# Side-chain replacements in a minibinder against thiamine monophosphate synthase

The target is thiamine monophosphate synthase from Campylobacterota, an enzyme of vitamin B1 biosynthesis. The site combines hydrophobic residues on its strands and neighbouring helices with loops rich in charged side chains. The binder is a helical miniprotein of 64 residues.

Target sequence: MRLYALCDADTLRERGLDLSLFVNRANALGAEVIQYRNKHADIAAVKADLITLRRLWDGFLIINDHYELAPFCDGVHIGQEDLYAIHGDPFKALKILKLSVGSDKIIGLSTHNEREIAIANELDLNYVGLGAYRATSTKAEAKVLGKKLDAIAALSKHPVAAIGGVKLDDTFQHVTYHVIGSGLISNENAK

Starting binder: MIRSIRRRLFATGNLALYRAYRRYLRRLYLASGGDPDDDEAFILFTDEARPRGLDRDFEEVLRR

This is the structural model for those sequences.
């Protein structure tokens, strides 16, 4: 199992925790990747946090959504809506994205079902997110894949990062990464 | 197909080698006269290292 740490700024703020604590937890658990997600701060605040993370964290650093900040990261992760907002044709959307961020960057795309995986297979991506595995309080409306997640992951030509209530001790046959966010900073982290 | 050092190391999950790559880039930055206290300047230097071919000596290490 390879660990992909999701650093959500809203979760840190709600719990009164800082970036340094999150990085320490990611290191202690052997994470390879930190994705930074902040849906509510302005771009200058997001940039400042990326600079802080780059100083604290020596592993791979991915920015969620804000691909204009790619120079401060190893790569970007985008959702379906953000991809199609670039262009209605996902092949053209990805081409435009790559021209904007540079060909050296890691690119990940969120997926939620077999259809989205099938389309992603035709795109030049570094990995896909696939979720949700379980229902969570923050994503109660998300479609829960459960045991279907591993079967859908088997159809992916790209490495799969399983997300949505994934725990350290979950097992999969066709998943490369466990994506874990709030679970990294809980005293009751799953086993 | 030729891939970047960054993308290649991500694909293999070789975190130790990626950390060595980042330390190598730090040495290049400082050798070029970079300010050791300017975090943003270092980050932007590393962003341009591959397009400008500044990391080619490290690429040779990867081949061995």

All structures and outcomes here come from computational prediction, not from experiment. Each variant is made from, and compared with, the best design so far, called the reference, which is initially the starting binder. All replacements are in the binder.

## 1. Positions 10 and 19

In the variant with phenylalanine 10 to serine and arginine 19 to methionine, the predicted interaction is greatly weakened. Phe10, on the first helix, lies against target Phe60, Ile106, Asn126, Tyr127 and Tyr177, whereas serine meets only target Pro159. Methionine 19 stays against target Asp58 but lacks the arginine's hydrogen bond to target Asn27. Lost aromatic packing is a likely cause, although neither replacement is isolated.

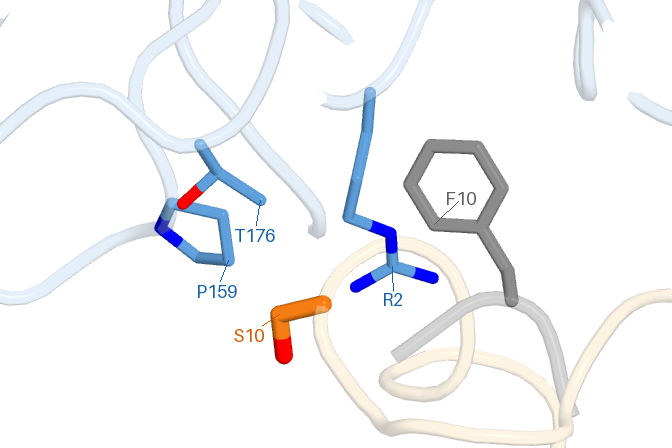
Phenylalanine 10 to serine near target Arg2, Pro159 and Thr176, with the old binder laid onto the new pose (old side chain gray, new orange, target blue). These views use one predicted model apiece and draw its polar contacts as dashes; the description keeps to bonds found in a majority of the models.

## 2. Positions 18, 43 and 47

Carrying tyrosine 18 to leucine, isoleucine 43 to leucine and aspartate 47 to proline, the modelled complex appears less stable than the reference. On the second helix, Leu18 still covers target Gly59 and Phe60 but cannot hydrogen-bond to target Asp74. On the third, Leu43 keeps the isoleucine's partners, while Pro47 gives up contact with target Pro71 and a salt bridge to target Lys105. Either polar loss may matter, and proline may also strain the helix.

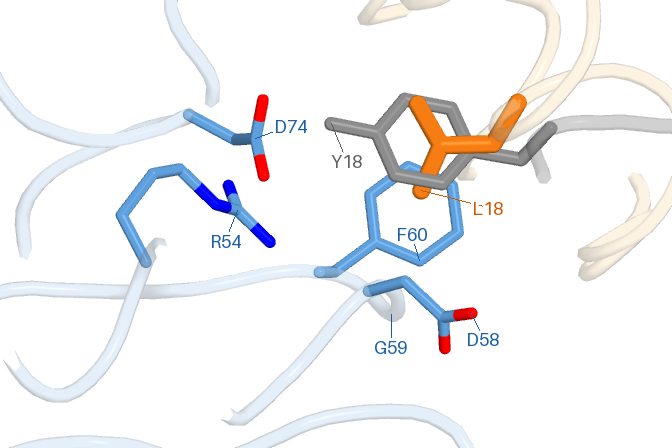
Tyrosine 18 to leucine, beside target Gly59, Phe60 and Asp74.

## 3. Positions 11, 18 and 39

Changing alanine 11 to leucine, tyrosine 18 to glycine and aspartate 39 to glutamate makes predicted binding much weaker. Glycine retains none of the tyrosine's contacts and is generally unfavourable within a helix. Glu39 touches target Ile51 and Arg55 without the aspartate's salt bridge to the latter. A backbone hydrogen bond from Leu11 to target Arg2 apparently cannot offset these losses.

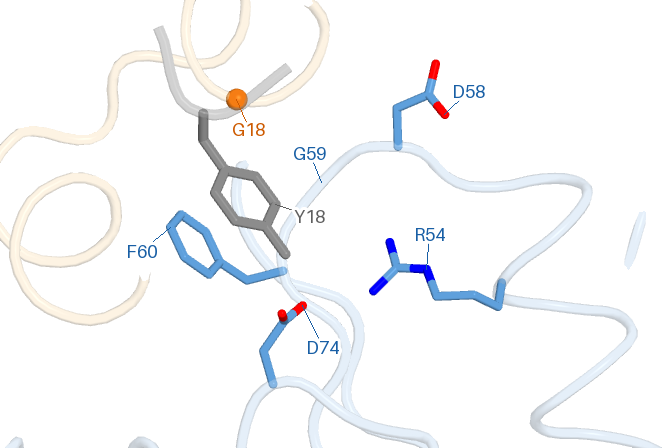
Tyrosine 18 to glycine, with target Gly59, Phe60 and Asp74.

## 4. Positions 5, 13 and 18

In the variant with isoleucine 5 to lysine, glycine 13 to asparagine and tyrosine 18 to glutamine, the computed interaction is greatly weakened. Positions 5 and 13 have little contact before or after. Gln18 preserves the hydrogen bond to target Asp74 and touches target Phe60, but leaves target Gly59. Together with the leucine variant, this suggests that the position needs both tyrosine's broad ring and its polar tip.

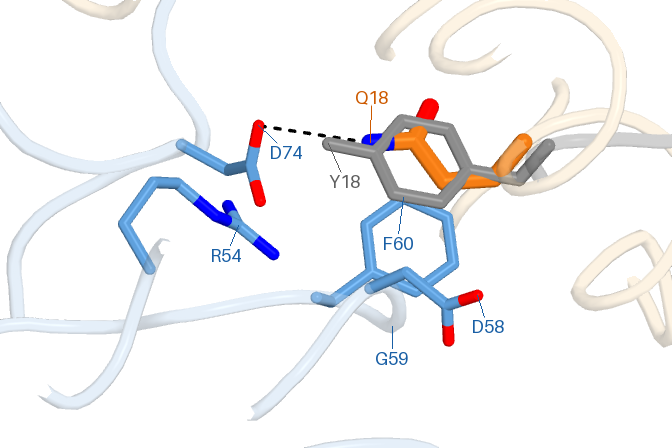
Tyrosine 18 to glutamine, near target Gly59, Phe60 and Asp74.

## 5. Positions 10 and 39

Carrying phenylalanine 10 to valine and aspartate 39 to serine, the predicted complex appears less stable than the reference. Val10 shifts towards target Pro159 and Thr176, and binder Leu9 takes over the contacts with target Phe60, Ile106 and Tyr127. Ser39 loses the salt bridge to target Arg55. Leu9 may be an imperfect substitute for the ring, though the missing charge could also contribute.

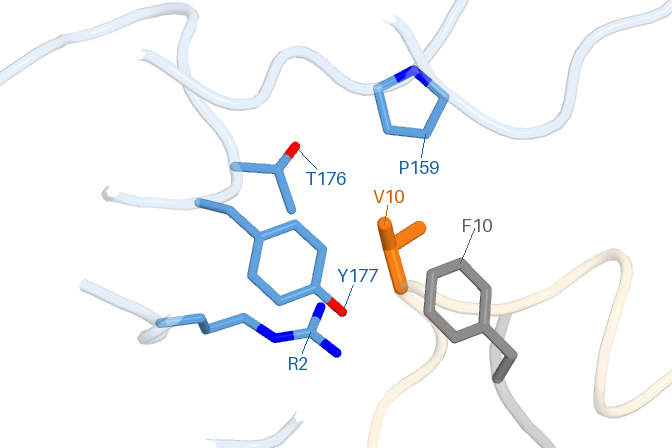
Phenylalanine 10 to valine near target Pro159, Thr176 and Tyr177, with the old binder laid onto the new pose.

## 6. Positions 4 and 6

Changing serine 4 to asparagine and arginine 6 to lysine makes essentially no difference to predicted binding. Asn4 loses the serine's hydrogen bond to target Asp104. Lys6 keeps the salt bridge to target Asp74 and exchanges the one to Asp104 for a backbone hydrogen bond. A positive charge near Asp74 may therefore suffice, but the reference is unchanged.

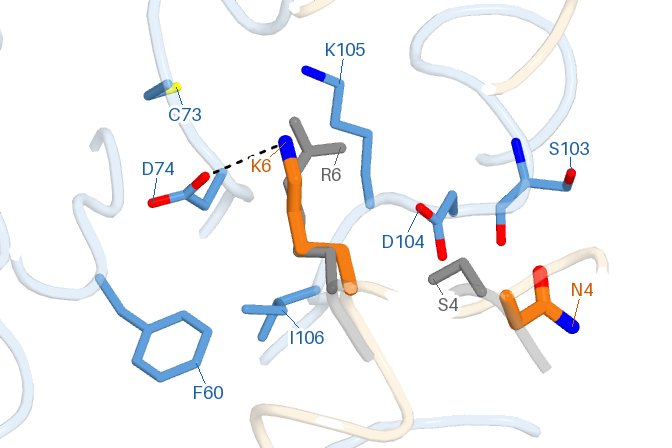
Arginine 6 to lysine and serine 4 to asparagine, with target Asp74, Ser103 and Asp104.

## 7. Positions 40 and 47

In the variant with glutamate 40 to methionine and aspartate 47 to isoleucine, the modelled interaction is greatly weakened. Met40 still rests on target Ile51 and Phe72, and Ile47 on target Pro71, but the respective salt bridges to target Lys47 and Lys105 disappear. Because packing at both positions survives, the result points to the value of negative charge on the third helix, without showing which acid matters more.

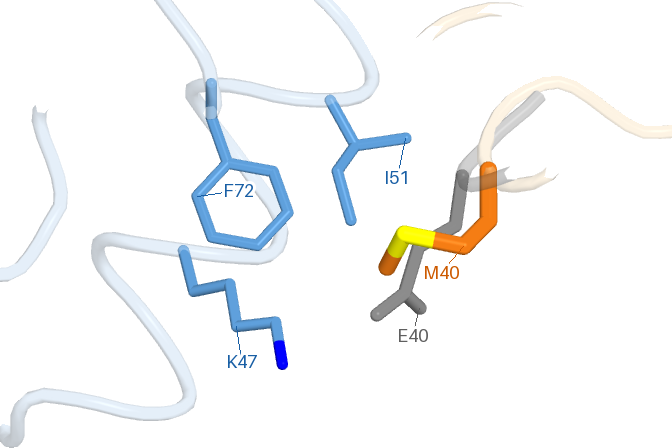
Glutamate 40 to methionine, beside target Lys47, Ile51 and Phe72.

## 8. Positions 7 and 46

Carrying arginine 7 to glutamate and threonine 46 to alanine, the modelled complex appears more stable than the reference. Arg7 forms a salt bridge with target Asp124 but lies near the positive target Lys98. Glu7 instead hydrogen-bonds to target Asn126, while binder Arg3 takes over both the bridge and the proximity to Lys98. This arrangement may fit the target's loops better. Position 46 makes no lasting contact in either form, although alanine could favour the helix. Both replacements pass into the new reference.

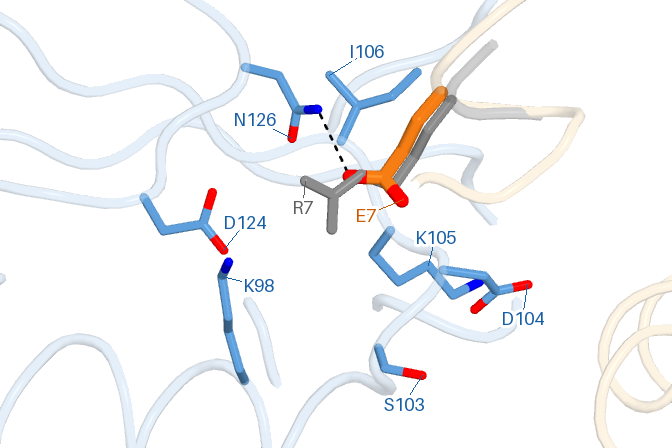
Arginine 7 to glutamate, among target Lys98, Asp104, Asp124 and Asn126.

## 9. Positions 12, 48 and 50

Changing threonine 12 to serine, glutamate 48 to arginine and arginine 50 to tyrosine leaves predicted binding about the same. Position 12 only grazes target Arg2, and position 48 has no regular partner with either charge. Tyr50 meets target Asp104 more lightly than arginine does. All three positions seem peripheral.

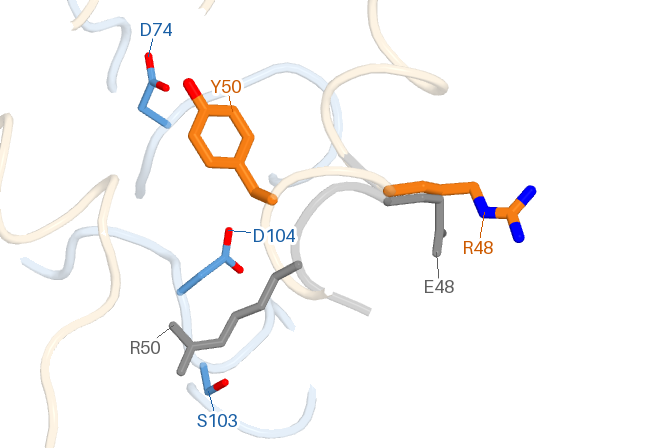
Arginine 50 to tyrosine and glutamate 48 to arginine, with target Asp74, Ser103 and Asp104.

## 10. Positions 6, 11 and 40

In the variant with arginine 6 to valine, alanine 11 to tryptophan and glutamate 40 to tryptophan, the predicted interaction is weakened. Val6 touches target Phe60 but forfeits the salt bridges to target Asp74 and Asp104. Trp40 lies against target Lys47 without pairing its charge, and Trp11 reaches target Pro159. The added hydrophobic contact appears a poor exchange for charge complementarity.

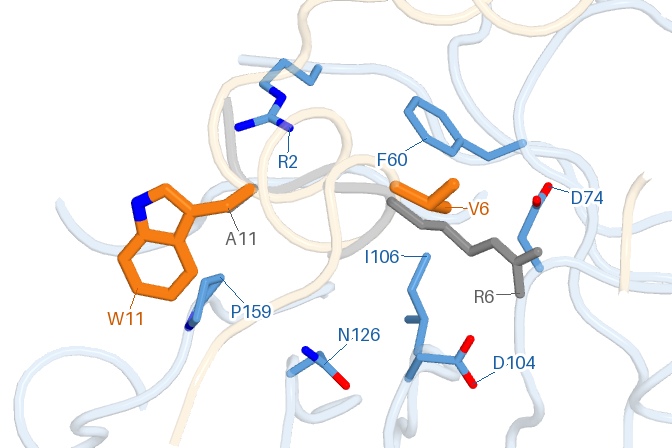
Arginine 6 to valine and alanine 11 to tryptophan, with target Phe60, Asp74, Asp104 and Pro159.

## 11. Positions 3, 7 and 50

Carrying arginine 3 to lysine, glutamate 7 to isoleucine and arginine 50 to tryptophan, the computed complex appears about as stable as the reference. Lys3 lets go of target Asp124 and Leu125, Ile7 loses the hydrogen bond to target Asn126, and Trp50 only brushes target Asp104. The lost interactions seem dispensable, although new contacts between binder Arg6 and Asp104 may compensate.

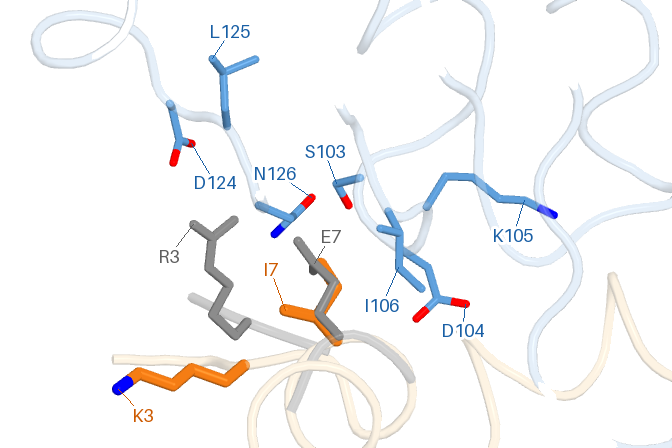
Glutamate 7 to isoleucine and arginine 3 to lysine, near target Asp104, Asp124 and Asn126.

## 12. Positions 11 and 48

Changing alanine 11 to glutamate and glutamate 48 to arginine makes no appreciable difference to expected binding. Residue 11 still hydrogen-bonds to target Arg2 through its own backbone, which plausibly explains why a different side chain is tolerated. Position 48 again stays out of the interface.

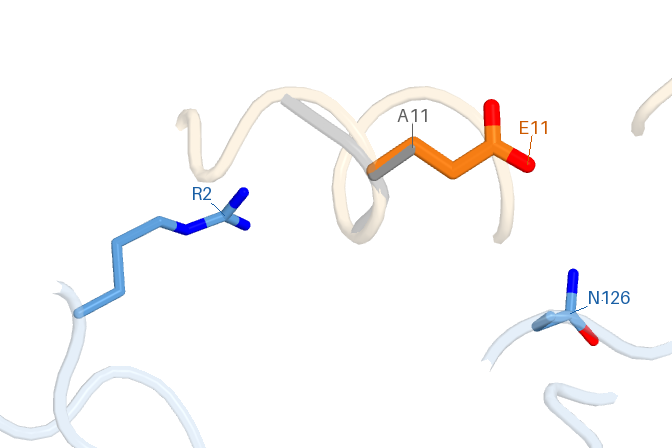
Alanine 11 to glutamate, beside target Arg2 and Asn126.

## 13. Positions 39, 44 and 50

In the variant with aspartate 39 to alanine, leucine 44 to isoleucine and arginine 50 to lysine, the computed interaction is weakened. Ala39 cannot form the salt bridge to target Arg55, Ile44 loses the leucine's contact with target Phe72, and Lys50 scarcely reaches target Asp104. Since position 50 tolerates other residues, the losses at 39 and 44 are the likelier causes.

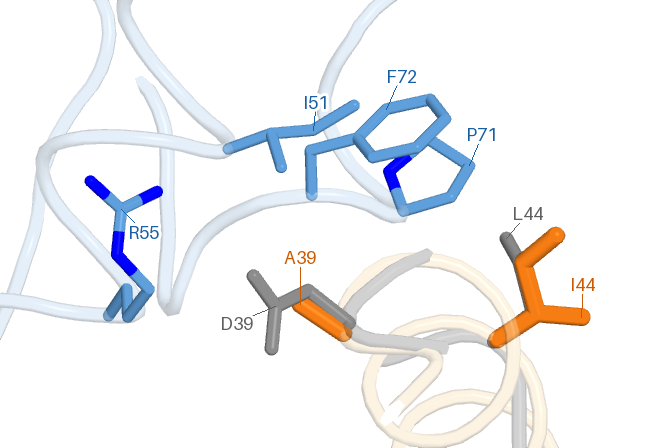
Aspartate 39 to alanine and leucine 44 to isoleucine, with target Ile51, Arg55 and Phe72.

## 14. Positions 11, 19 and 47

Carrying alanine 11 to glycine, arginine 19 to aspartate and aspartate 47 to glutamate, the predicted complex appears less stable than the reference. Arg19 forms a salt bridge with target Asp58 in the reference, so aspartate turns an attraction into a meeting of like charges. Gly11 keeps its backbone bond to target Arg2, and Glu47 keeps the bridge to target Lys105 but approaches the negative target Asp104. Repulsion at either site is a plausible cause, as is the loss of binder Arg3's bridge to target Asp124.

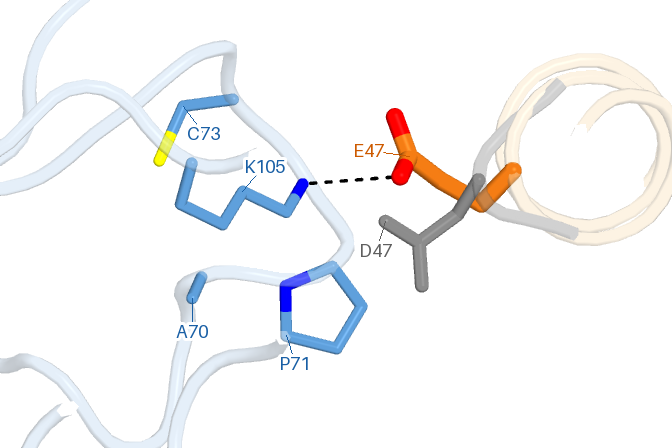
Aspartate 47 to glutamate, near target Pro71 and Lys105.

## 15. Positions 3, 7 and 12

Changing arginine 3 to lysine, glutamate 7 to threonine and threonine 12 to alanine leaves modelled binding much as it is. Lys3 here maintains the salt bridge to target Asp124, and Ala12 remains marginal to target Arg2. Thr7 makes only glancing contacts, again suggesting that the hydrogen bond to target Asn126 is optional.

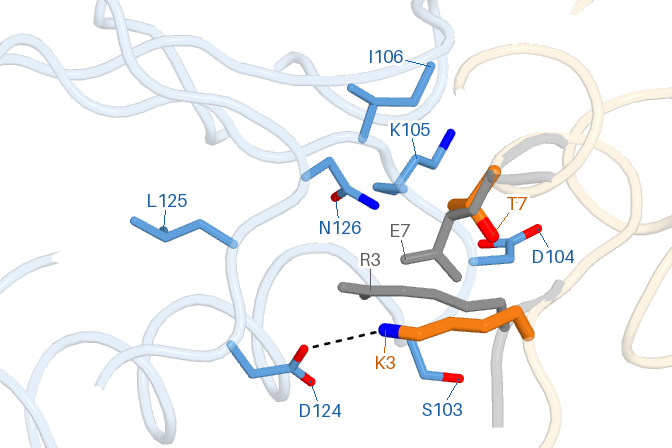
Glutamate 7 to threonine and arginine 3 to lysine, with target Asp104, Asp124 and Asn126.

## 16. Positions 3 and 7

In the variant with arginine 3 to lysine and glutamate 7 to glutamine, the predicted interaction is preserved. Lys3 pairs with target Asp124, while Gln7 turns from target Asn126 to hydrogen-bond with the backbone of target Ser103 and Lys105. Alongside Lys3, isoleucine, threonine and glutamine all serve at position 7. The gain in variant 8 may thus owe more to removing arginine, or to Ala46, than to glutamate itself.

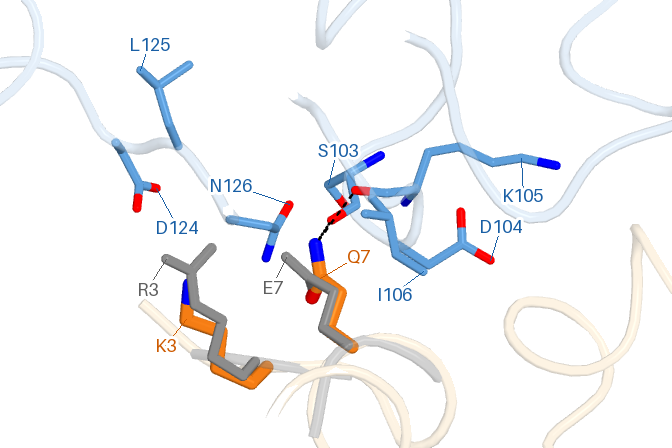
Glutamate 7 to glutamine and arginine 3 to lysine, beside target Ser103, Lys105 and Asp124.

## 17. Positions 50, 51 and 61

Carrying arginine 50 to tryptophan, proline 51 to alanine and valine 61 to isoleucine, the modelled complex appears more stable than the reference. Their own contacts do not explain this: Trp50 has less contact with target Asp104 than arginine, Ala51 merely skirts it, and position 61, on the fourth helix, remains outside the interface. Elsewhere, binder Arg22 gains hydrogen bonds to the backbone of target Arg54, Trp57 and Asp58. Removing a helical proline may let the binder settle differently, but no variant isolates that effect. All three replacements enter the reference.

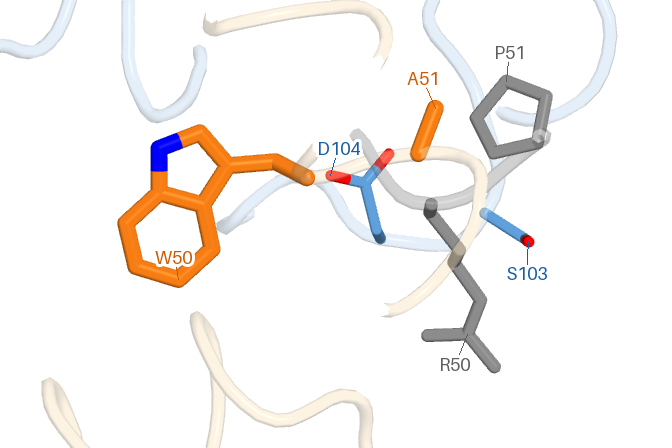
Arginine 50 to tryptophan and proline 51 to alanine, near target Ser103 and Asp104.

## 18. Positions 1, 11 and 13

Changing methionine 1 to asparagine, alanine 11 to aspartate and glycine 13 to tryptophan makes predicted binding essentially no different. Trp13 gains packing against target Arg2 and Thr176 and a hydrogen bond to target Tyr177. However, Asn1 leaves target Asp124, and binder residues 10 and 11 lose their backbone bonds to Arg2. These gains and losses may cancel.

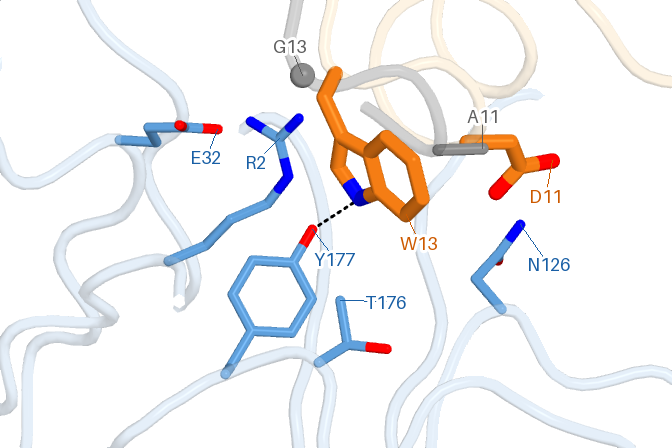
Glycine 13 to tryptophan and alanine 11 to aspartate, with target Arg2, Asn126, Thr176 and Tyr177.

## The final design and the target's preferences

The best design overall is variant 17, which is predicted to bind better than the starting binder and has a confidently modelled interface. It carries arginine 7 to glutamate, threonine 46 to alanine, arginine 50 to tryptophan, proline 51 to alanine and valine 61 to isoleucine.

Final binder: MIRSIRERLFATGNLALYRAYRRYLRRLYLASGGDPDDDEAFILFADEAWARGLDRDFEEILRR

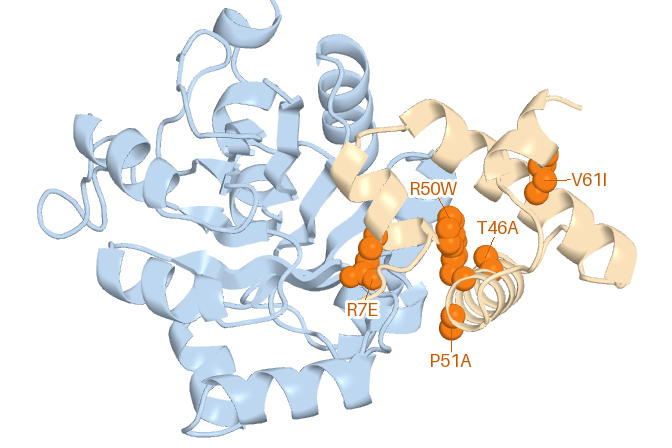
The whole final complex, with the target pale blue, the binder pale orange and side chains that differ from the start as orange spheres.

Because every variant combines replacements, the preferences of single positions are inferred. The predictions favour an aromatic centre, with binder Phe10 against target Phe60, Ile106, Tyr127 and Tyr177, and binder Tyr18 covering target Gly59 and Phe60 while hydrogen-bonding to target Asp74. Binder Ile43 and Leu44 add aliphatic packing around target Phe72.

Around this centre they favour matched charges: positive side chains at binder positions 6 and 19 for target Asp74 and Asp58, and binder Asp39, Glu40 and Asp47 for target Arg55, Lys47 and Lys105, respectively. Length may matter too, since glutamate at 39 or 47 occurs only in variants predicted to bind more weakly.

The predictions argue against shrinking either aromatic residue, trading these salt bridges for hydrophobic contact, or placing an acid beside target Asp58. Binder positions 3, 7, 12, 48 and 50 allow more freedom. The predicted gains come from designs that leave the central residues intact while, among other changes, removing arginine from position 7 and placing alanine in the third helix.